# Fitting a nanobody to the mixed surface of ribosome-binding factor A

This site on ribosome-binding factor A, from unclassified Elusimicrobiota, sets aromatic and aliphatic side chains among small hydroxyl groups and acidic residues. A binder must cover the nonpolar parts without stranding polar groups away from water. All structures and outcomes here are computational predictions, and binding has not been measured.

Target sequence: MSELRAVRISDILRKKIFEIFTRYLRDDMGFTTITEIKLTPDMRCATVFYSVLGTEEDKKKTSKVLYEARPFINSQIGRTLHIKFPPVVRFEYDDTPERATKVLELLNQIEEEKLEHTPELPEEPRRNKKRSKKSKK

Starting nanobody (VHH): EVQLVESGGGLVQPGGSLTLSCAASGSIFSLLDLAWYRQAPGKKRELVAGIYADGSLKYMDSVKGRFTISRDNAKNSVYLQMNSLRAEDTAVYYCAAMLILGGTPYHYWGQGTLVTVSS

Predicted complex (target, then binder):
């Protein structure tokens, strides 16, 4: 039951926040979309994850606009949701793909350092794998 | 996986018009949020115009009234109609797309098409 209510509230939030982005904030920020909304179990806080197409400057501009617009956005949410304690909205940039890539790069670097710098490295170095890794660089 | 191919760039005189096209691969075109970016020599890449999957539009101020973005989902294509061109519109124009699958954002970029506005 609470899971179905949370899904309904998230759907309403997604639609309303996107409307705010396109109708009220459009010219002030980058080309932005909502990727996910996470509600706390008590539904008092909503974290809205977003992505910005473009450059790091577009990301910074959008982050600033969303931070400064939070009171306006929360006011609009309160008018849309007729409940005693509507969720307070906050925004976080969705860097999930970038973080996953960074972790994979770090793991590869550690594995290569083991092969090159460890005196107890295995007796059969992976020549084809090592050459393949070099060609990817 | 989405591939974007721009076309329609070229040399045009000030006050002239040009239409850029971008063809996207794949069957998911109607789900894409699409945009045109440009990068002039010595400047940072900037958004020119965008069209969301739901048809919502966005333009930078300097192109409002002169440029029109549109999409044709049947042809898997997005267009930029550029009218009343000025020297400052000279740039490489890039087609770009954003797709959300399972909450994960994916960004796609074309290789660009050069627009030169010169007397």
């Amino acid at each position: 039951m609470s899971e179905l209510r949370a899904v309904r509230i998230s759907d309403i939030l997604r639609k309303k926040i996107f409307e705010i982005f396109t109708r009220y904030l459009r010219d002030d920020m980058g080309f932005t979309t909502i990727t996910e909304i996470k509600l706390t179990p008590d539904m008092r806080c909503a974290t809205v994850f977003y992505s910005v197409l473009g450059t790091e400057e577009d990301k910074k501009k959008t982050s600033k606009v969303l931070y400064e617009a939070r009171p306006f956005i929360n006011s609009q949410i309160g008018r849309t949701l007729h409940i005693k304690f509507p969720p307070v909205v906050r925004f976080e940039y969705d860097d999930t793909p970038e973080r996953a890539t960074k972790v994979l790069e770090l793991l590869n670097q550690i594995e290569e350092e083991k092969l090159e710098h460890t005196p107890e490295l295995p007796e059969e170095p992976r020549r084809n794998k090592k050459r393949s890794k070099k060609s990817k660089k | 996986e989405v591939q974007l191919v721009e076309s329609g760039g070229g040399l045009v005189q000030p006050g002239g018009s040009l239409t850029l096209s971008c063809a996207a691969s794949g069957s998911i075109f109607s789900l894409l949020d699409l945009a045109w970016y440009r990068q002039a020599p010595g400047k940072k890449r900037e958004l020119v115009a965008g069209i969301y999957a739901d048809g919502s539009l966005k333009y930078m101020d300097s192109v409002k009234g002169r440029f029109t973005i549109s999409r044709d989902n049947a042809k898997n294509s997005v267009y930029l109609q550029m009218n009343s061109l000025r020297a400052e519109d000279t740039a490489v124009y890039y087609c770009a797309a954003m797709l959300i699958l399972g909450g994960t954002p994916y960004h796609y970029w074309g290789q660009g098409t050069l627009v030169t506005v010169s007397s």

Numbering is sequential along each chain, not by an antibody scheme, and residues belong to the binder unless marked as the target's. In the starting design, the first baseline, both CDR loops and framework residues gather around target Phe31 and Leu53.

## A97G/I100L/P105G/H107D

In CDR3, Ala97 grazes target Leu53, Ile100 meets target Thr33, and Pro105 rests against target Thr35, Ser51, Asp94 and Pro97. His107 hydrogen-bonds to target Ser51 and contacts target Leu53. The variant scores far below the baseline and cannot be placed reliably. Two glycines may loosen the loop while aspartate adds charge beside a nonpolar patch.

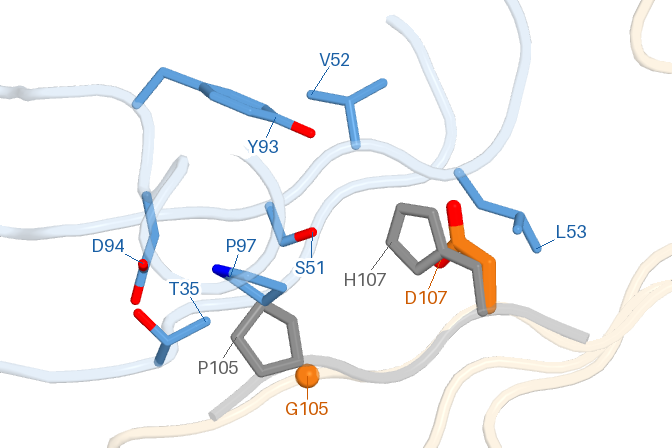
H107D and P105G overlaid on the baseline pose near target Ser51, Leu53 and Pro97, with old side chains gray, new ones orange and target residues blue. Throughout, dashed lines are the polar contacts of just the one model drawn; the text goes by what most predictions agree on, which may be fewer bonds.

## Y52L/A96G

Tyr52 in CDR2 contacts target Phe18, Phe31 and Thr32, and hydrogen-bonds to the backbone of the last. Ala96 in CDR3 lies against target Leu53. This pair scores far below the baseline, with no dependable binding mode. Leucine lacks the ring and hydroxyl, and glycine the methyl, so both nonpolar patches probably lose cover.

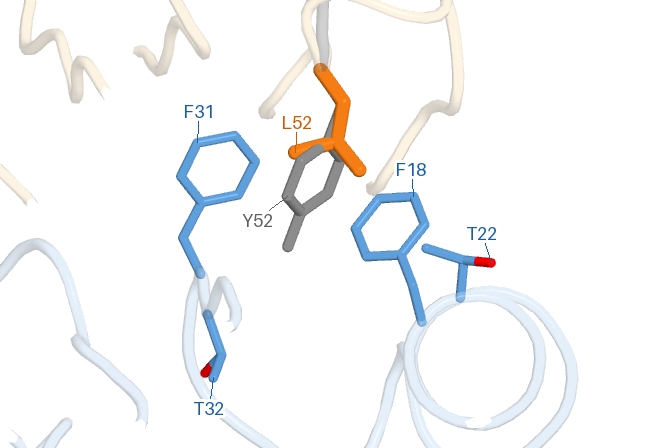
Y52L on the baseline pose, near target Phe18, Phe31 and Thr32.

## G50M/L57W/I100N/H107M

In CDR2, Gly50 lightly contacts target Phe31 and Leu57 skims target Arg26. Ile100 meets target Thr33, and His107 target Ser51 and Leu53. The result falls far below the baseline, and its placement is uncertain. Crowding in CDR2 and loss of the histidine hydrogen bond are both plausible causes.

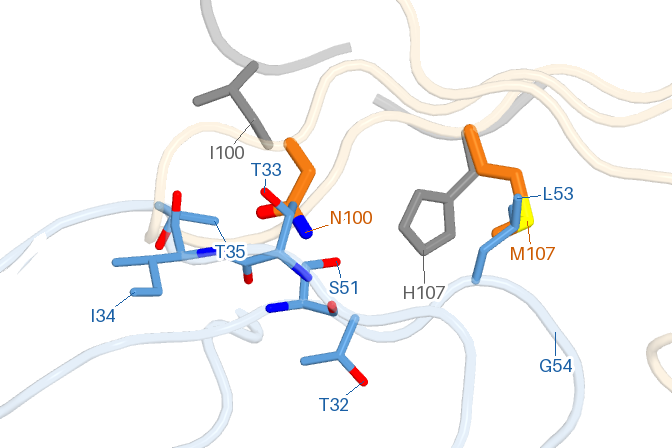
H107M and I100N on the baseline pose, near target Thr33, Ser51 and Leu53.

## L34F/M98E

Leu34 in CDR1 only brushes target Phe31, whereas Met98 in CDR3 spans target Phe31, Thr33, Ser51 and Leu53. The variant scores below the baseline. No reliable complex emerges, but a carboxylate may be costly in this partly nonpolar setting, particularly with the binder's Asp33 also against target Phe31.

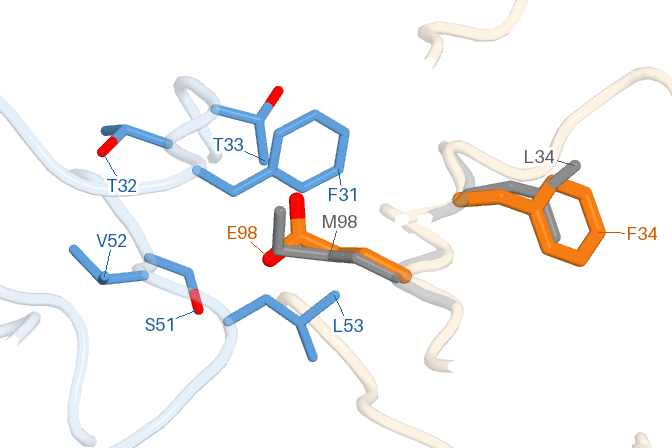
M98E and L34F on the baseline pose, near target Phe31, Thr33 and Ser51.

## L101R/T104A

Neither Leu101 nor Thr104, both in CDR3, touches the target consistently. The variant scores above the baseline, and both substitutions are carried forward. Arg101 still has no lasting partner, and Ala104 just reaches target Thr96 and Pro97. These contacts hardly explain the gain, though arginine may suit a solvent-facing position better than leucine.

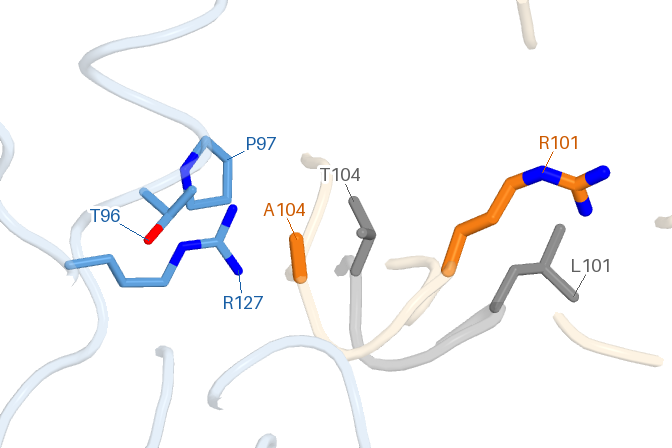
T104A and L101R, with target Thr96, Pro97 and Arg127.

## D54T/K58Q/A104D/H107M

In CDR2, Asp54 grazes target Phe18, while Lys58 contacts target Phe31 and hydrogen-bonds to the target backbone at Arg26 and Met29. Ala104 borders target Thr96 and Pro97, and His107 engages target Ser51 and Leu53. Together the substitutions score far below the baseline.

Thr54 behaves much like Asp54, and Gln58 keeps the lysine's contacts while adding a backbone bond to target Gly30. However, Asp104 disengages, Met107 meets target Leu53 and Pro97 without a hydrogen bond, and Pro105 leaves target Ser51. The CDR3 losses probably outweigh the extra bond.

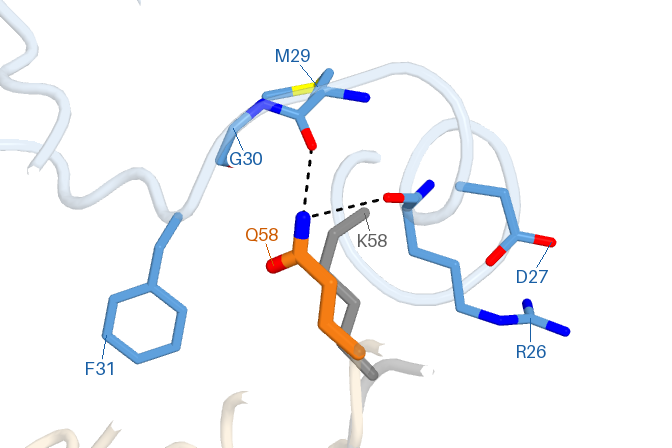
K58Q beside target Arg26, Met29, Gly30 and Phe31.

## M98E/I100Q

In the current baseline, Met98 rests on target Thr33 and Ser51, and Ile100 on target Thr33. Making both polar gives a variant that scores far below the baseline and has no trustworthy pose. With Asp33 still present, the new groups apparently cannot repay the lost nonpolar contact.

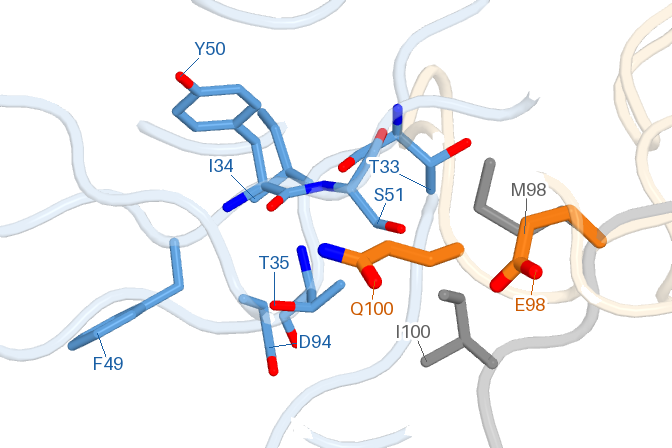
M98E and I100Q on the baseline pose, near target Thr33, Thr35 and Ser51.

## I51E/Y52I/G103H/H107M

Ile51 in CDR2 skims target Phe31, and Gly103 in CDR3 skims target Thr35 and Asp94. Tyr52 and His107 supply ring contacts and hydrogen bonds to target Thr32 and Ser51, respectively. This variant scores far below the baseline, leaving its orientation unresolved. Neither isoleucine nor methionine can reproduce those bonds, which may contribute.

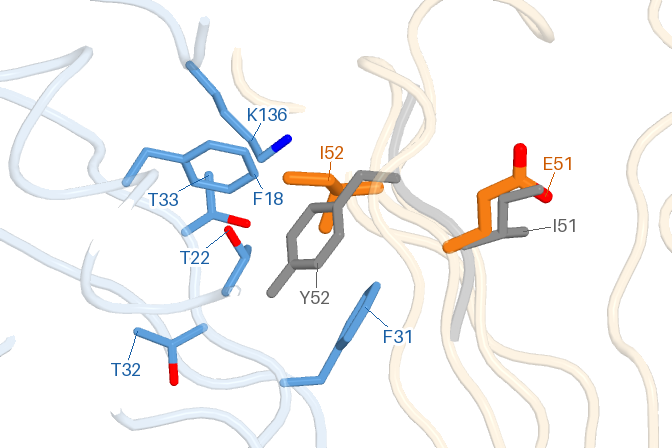
Y52I and I51E on the baseline pose, near target Phe18, Phe31 and Thr32.

## D33P/L34F/M98E/I100Q

In CDR1, Asp33 lies against target Phe31 and Leu34 brushes it. Met98 contacts target Thr33 and Ser51, and Ile100 target Thr33. The combination scores above the baseline, and all four substitutions are kept.

Pro33 covers target Phe31 and Thr33, and Phe34 grazes target Phe31 and Leu53. Glu98 hydrogen-bonds to target Thr33 and Ser51, while Gln100 shifts to target Thr35. Elsewhere, Tyr37 gains a hydrogen bond to target Asp58, and Arg45 and Ala104 settle against target Thr55 and Pro97, respectively. Tyr52 loses its backbone bond, and Trp109 leaves target Leu53.

M98E fared poorly with either L34F or I100Q alone, so context matters. Removing Asp33 may relieve repulsion between two carboxylates, freeing glutamate to accept bonds from the target's hydroxyls, although no variant isolates D33P.

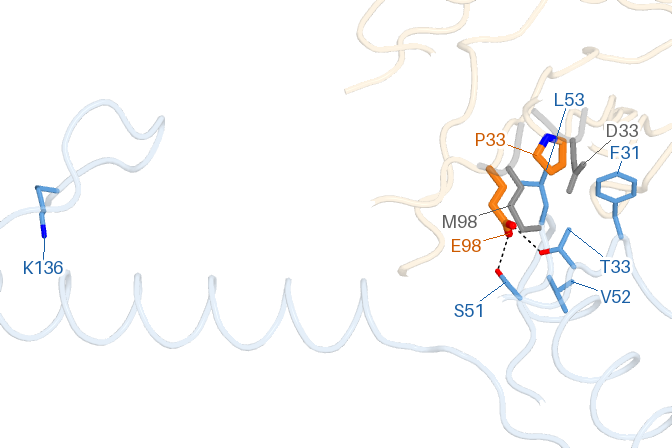
M98E and D33P, with target Phe31, Thr33 and Ser51.

## P33A/Y106W

Pro33 covers target Phe31 and Thr33, and Tyr106 in CDR3 leans on target Pro97. Replacing both scores far below the baseline, and the complex is poorly defined. Alanine offers less surface and rigidity than proline, and tryptophan may be too large, but their effects cannot be separated.

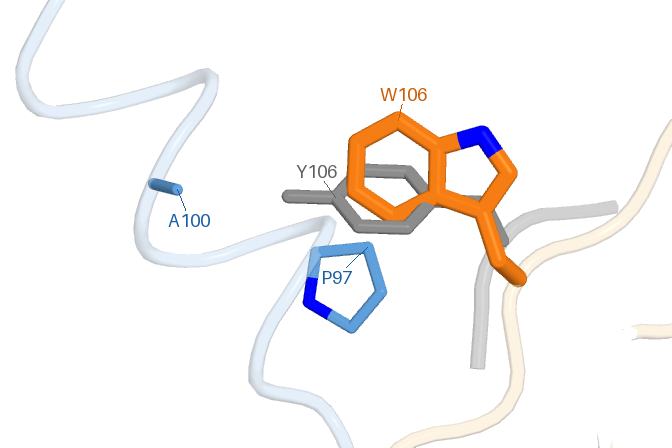
Y106W on the baseline pose, near target Pro97 and Ala100.

## I51L/Y106T

Ile51 has marginal contact with target Phe31, while Tyr106 sits against target Pro97. The variant scores below the baseline. Leu51 remains marginal and Thr106 finds no stable partner. Tyr52 gains target Thr33, but Lys58, Glu98 and Pro105 lose packing against target Phe31, Thr33 and Pro97, respectively. Aromatic rings stack well on proline, so losing the tyrosine is a plausible cause.

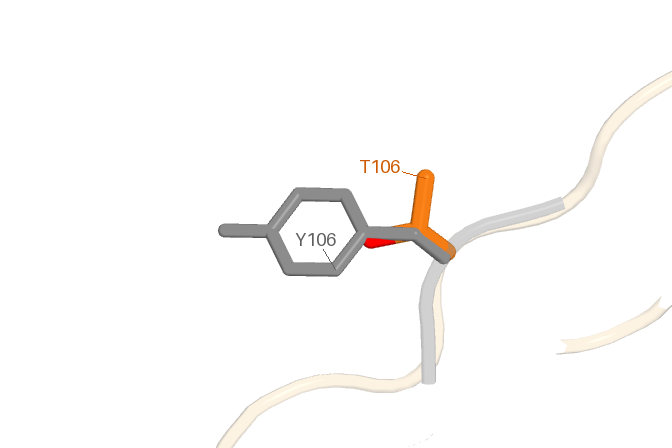
Y106T, with the baseline binder overlaid on the new pose and no target residue near enough to draw.

## Q100V/A104S

Gln100 contacts target Thr35, and Ala104 fits against target Thr96 and Pro97. This pair scores below the baseline. Val100 has no persistent contact, and Ser104 only skims the alanine's partners. Valine is probably too short, and serine may suit this spot less well than a plain methyl group.

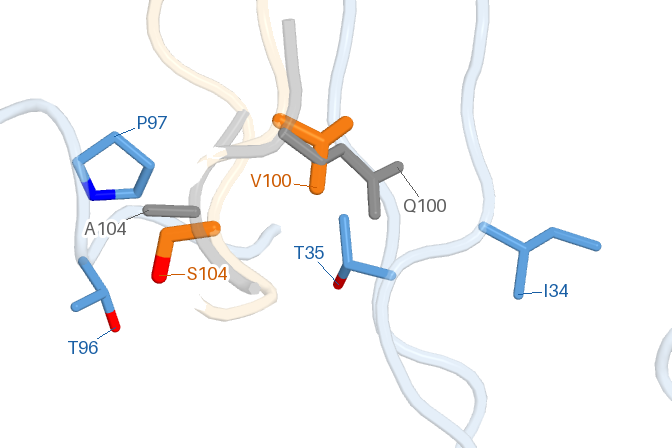
A104S and Q100V, with target Thr35, Thr96 and Pro97.

## E98T/P105D

Glu98 hydrogen-bonds to target Thr33 and Ser51, and Pro105 nestles among target Thr35, Ser51, Asp94 and Pro97. The variant scores far below the baseline, without a credible docked arrangement. Threonine likely cannot bridge both hydroxyls, while aspartate would relax the loop and bring like charge toward target Asp94.

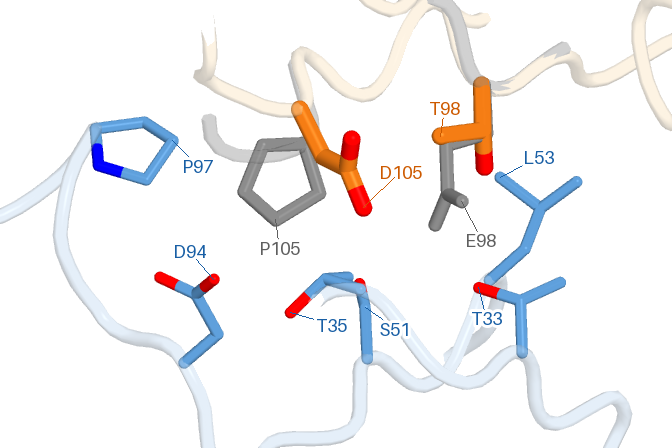
P105D and E98T on the baseline pose, near target Thr33, Ser51 and Asp94.

## P33D/Q100V

Pro33, which touches target Phe31 and Thr33, reverts to aspartate, and Gln100, on target Thr35, becomes valine. The outcome is far below the baseline, with no reliable placement. The drop exceeds that of Q100V/A104S, which fits the proposed conflict between Asp33 and Glu98 without proving it.

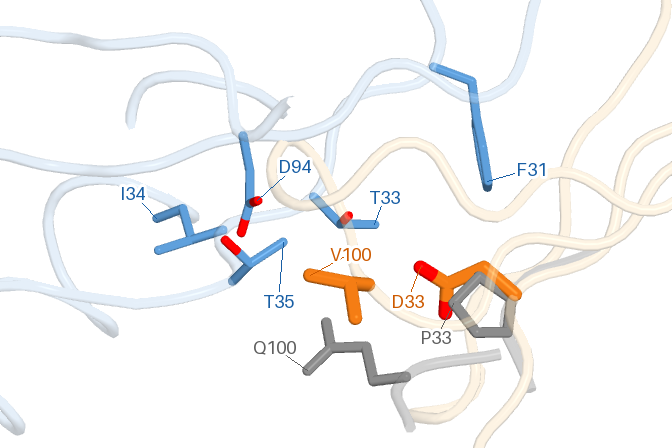
Q100V and P33D on the baseline pose, near target Phe31, Thr33 and Thr35.

## Q100K/A104L

Lysine replaces Gln100 at target Thr35, and leucine replaces Ala104 at target Thr96 and Pro97. The variant scores far below the baseline. Lys100 approaches target Arg14, and Leu104 retains only slight contact with target Thr96. Tyr37 and Lys58 also lose packing against target Leu53 and Phe31, respectively. Repulsion between positive charges and added bulk may together displace the binder.

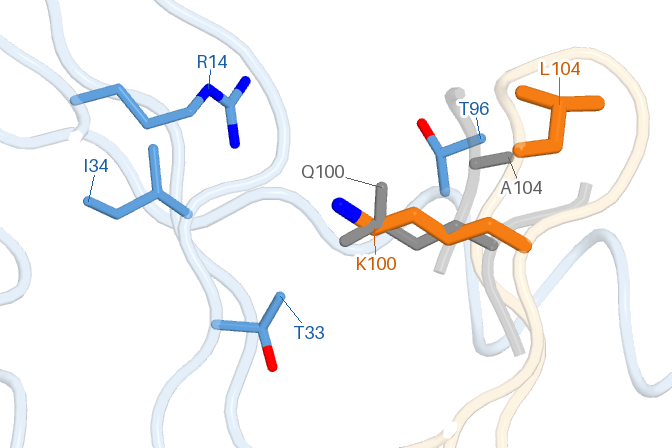
Q100K and A104L near target Arg14 and Thr96, with the baseline binder overlaid on the new pose.

## G50I/Y52M

Gly50 just reaches target Phe31, and Tyr52 lies across target Phe18, Thr22 and Phe31. These substitutions score far below the baseline and leave the pose uncertain. A branched side chain may not fit at position 50, and flexible methionine is probably a poor substitute for a ring between two phenylalanines.

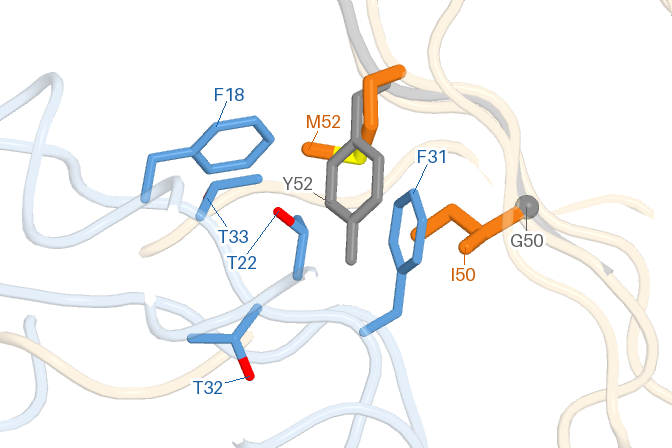
Y52M and G50I on the baseline pose, near target Phe18, Thr22 and Phe31.

## A96Y/Y106L

Ala96 abuts target Leu53, and Tyr106 rests on target Pro97. The variant scores far below the baseline, and its contacts cannot be assigned with confidence. Tyrosine probably overfills a space suited to a methyl group, while leucine gives up the aromatic face at position 106.

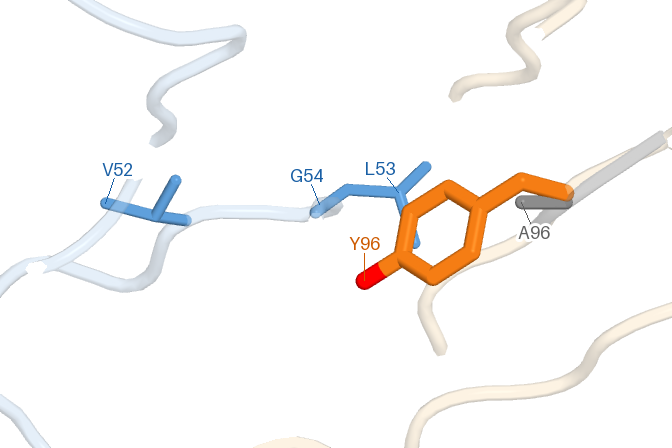
A96Y on the baseline pose, near target Val52, Leu53 and Gly54.

## F34V/S56T

Phe34 lightly touches target Phe31 and Leu53, and Ser56 in CDR2 grazes target Phe18. This variant scores above the baseline and replaces it. Val34 only brushes target Phe31, but Thr56 sits against target Phe18 and Thr22. Tyr52 regains its backbone bond to target Thr32 and adds packing with target Thr32 and Thr33. Threonine's methyl plausibly extends the nonpolar contact, although the smaller Val34 may also help the loops settle.

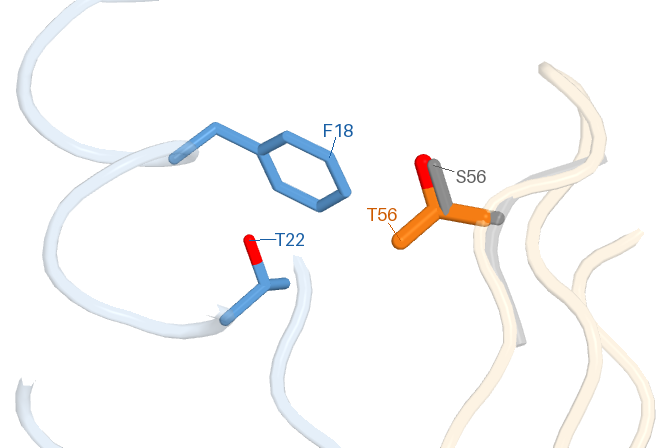
S56T beside target Phe18 and Thr22.

## D33P/L34V/S56T/M98E/I100Q/L101R/T104A

The best design overall carries these accumulated substitutions. It scores far above the starting design, and its interface is predicted with confidence.

Final sequence: EVQLVESGGGLVQPGGSLTLSCAASGSIFSLLPVAWYRQAPGKKRELVAGIYADGTLKYMDSVKGRFTISRDNAKNSVYLQMNSLRAEDTAVYYCAAELQRGGAPYHYWGQGTLVTVSS

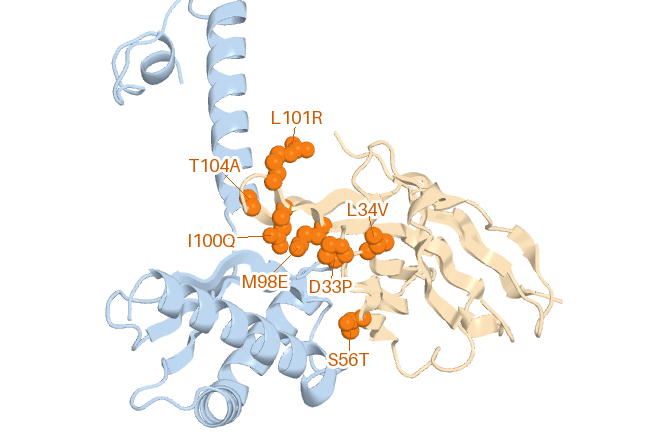
The whole final complex, with the target pale blue, the binder pale orange and side chains that differ from the start as orange spheres.

## What the target asks of a binder

The predictions favor close nonpolar cover of target Phe31 by Pro33, Ala35, Leu47 and Tyr52, and of target Leu53 by Tyr37, Ala96 and His107. An aromatic ring at position 52 and threonine at 56 extend this cover to target Phe18 and Thr22.

The target's hydroxyls suit hydrogen-bonding partners: His107 for target Ser51, and Glu98 for target Thr33 and Ser51, though glutamate is favored only alongside Pro33. CDR3 also fares best with a long neutral side chain at 100, and with small Ala104, rigid Pro105 and aromatic Tyr106 around target Pro97. Lys58 bonds to the target backbone, while Lys44 and Lys64, never varied, form modelled salt bridges with target Glu57 and Asp27.

The predictions disfavor bulk at positions 50, 96 and 104, acids at both 33 and 98, positive charge at 100, and replacement of Tyr52, Pro105 or His107. Because every variant combines substitutions, these preferences are inferences about expected binding, strongest where several variants agree.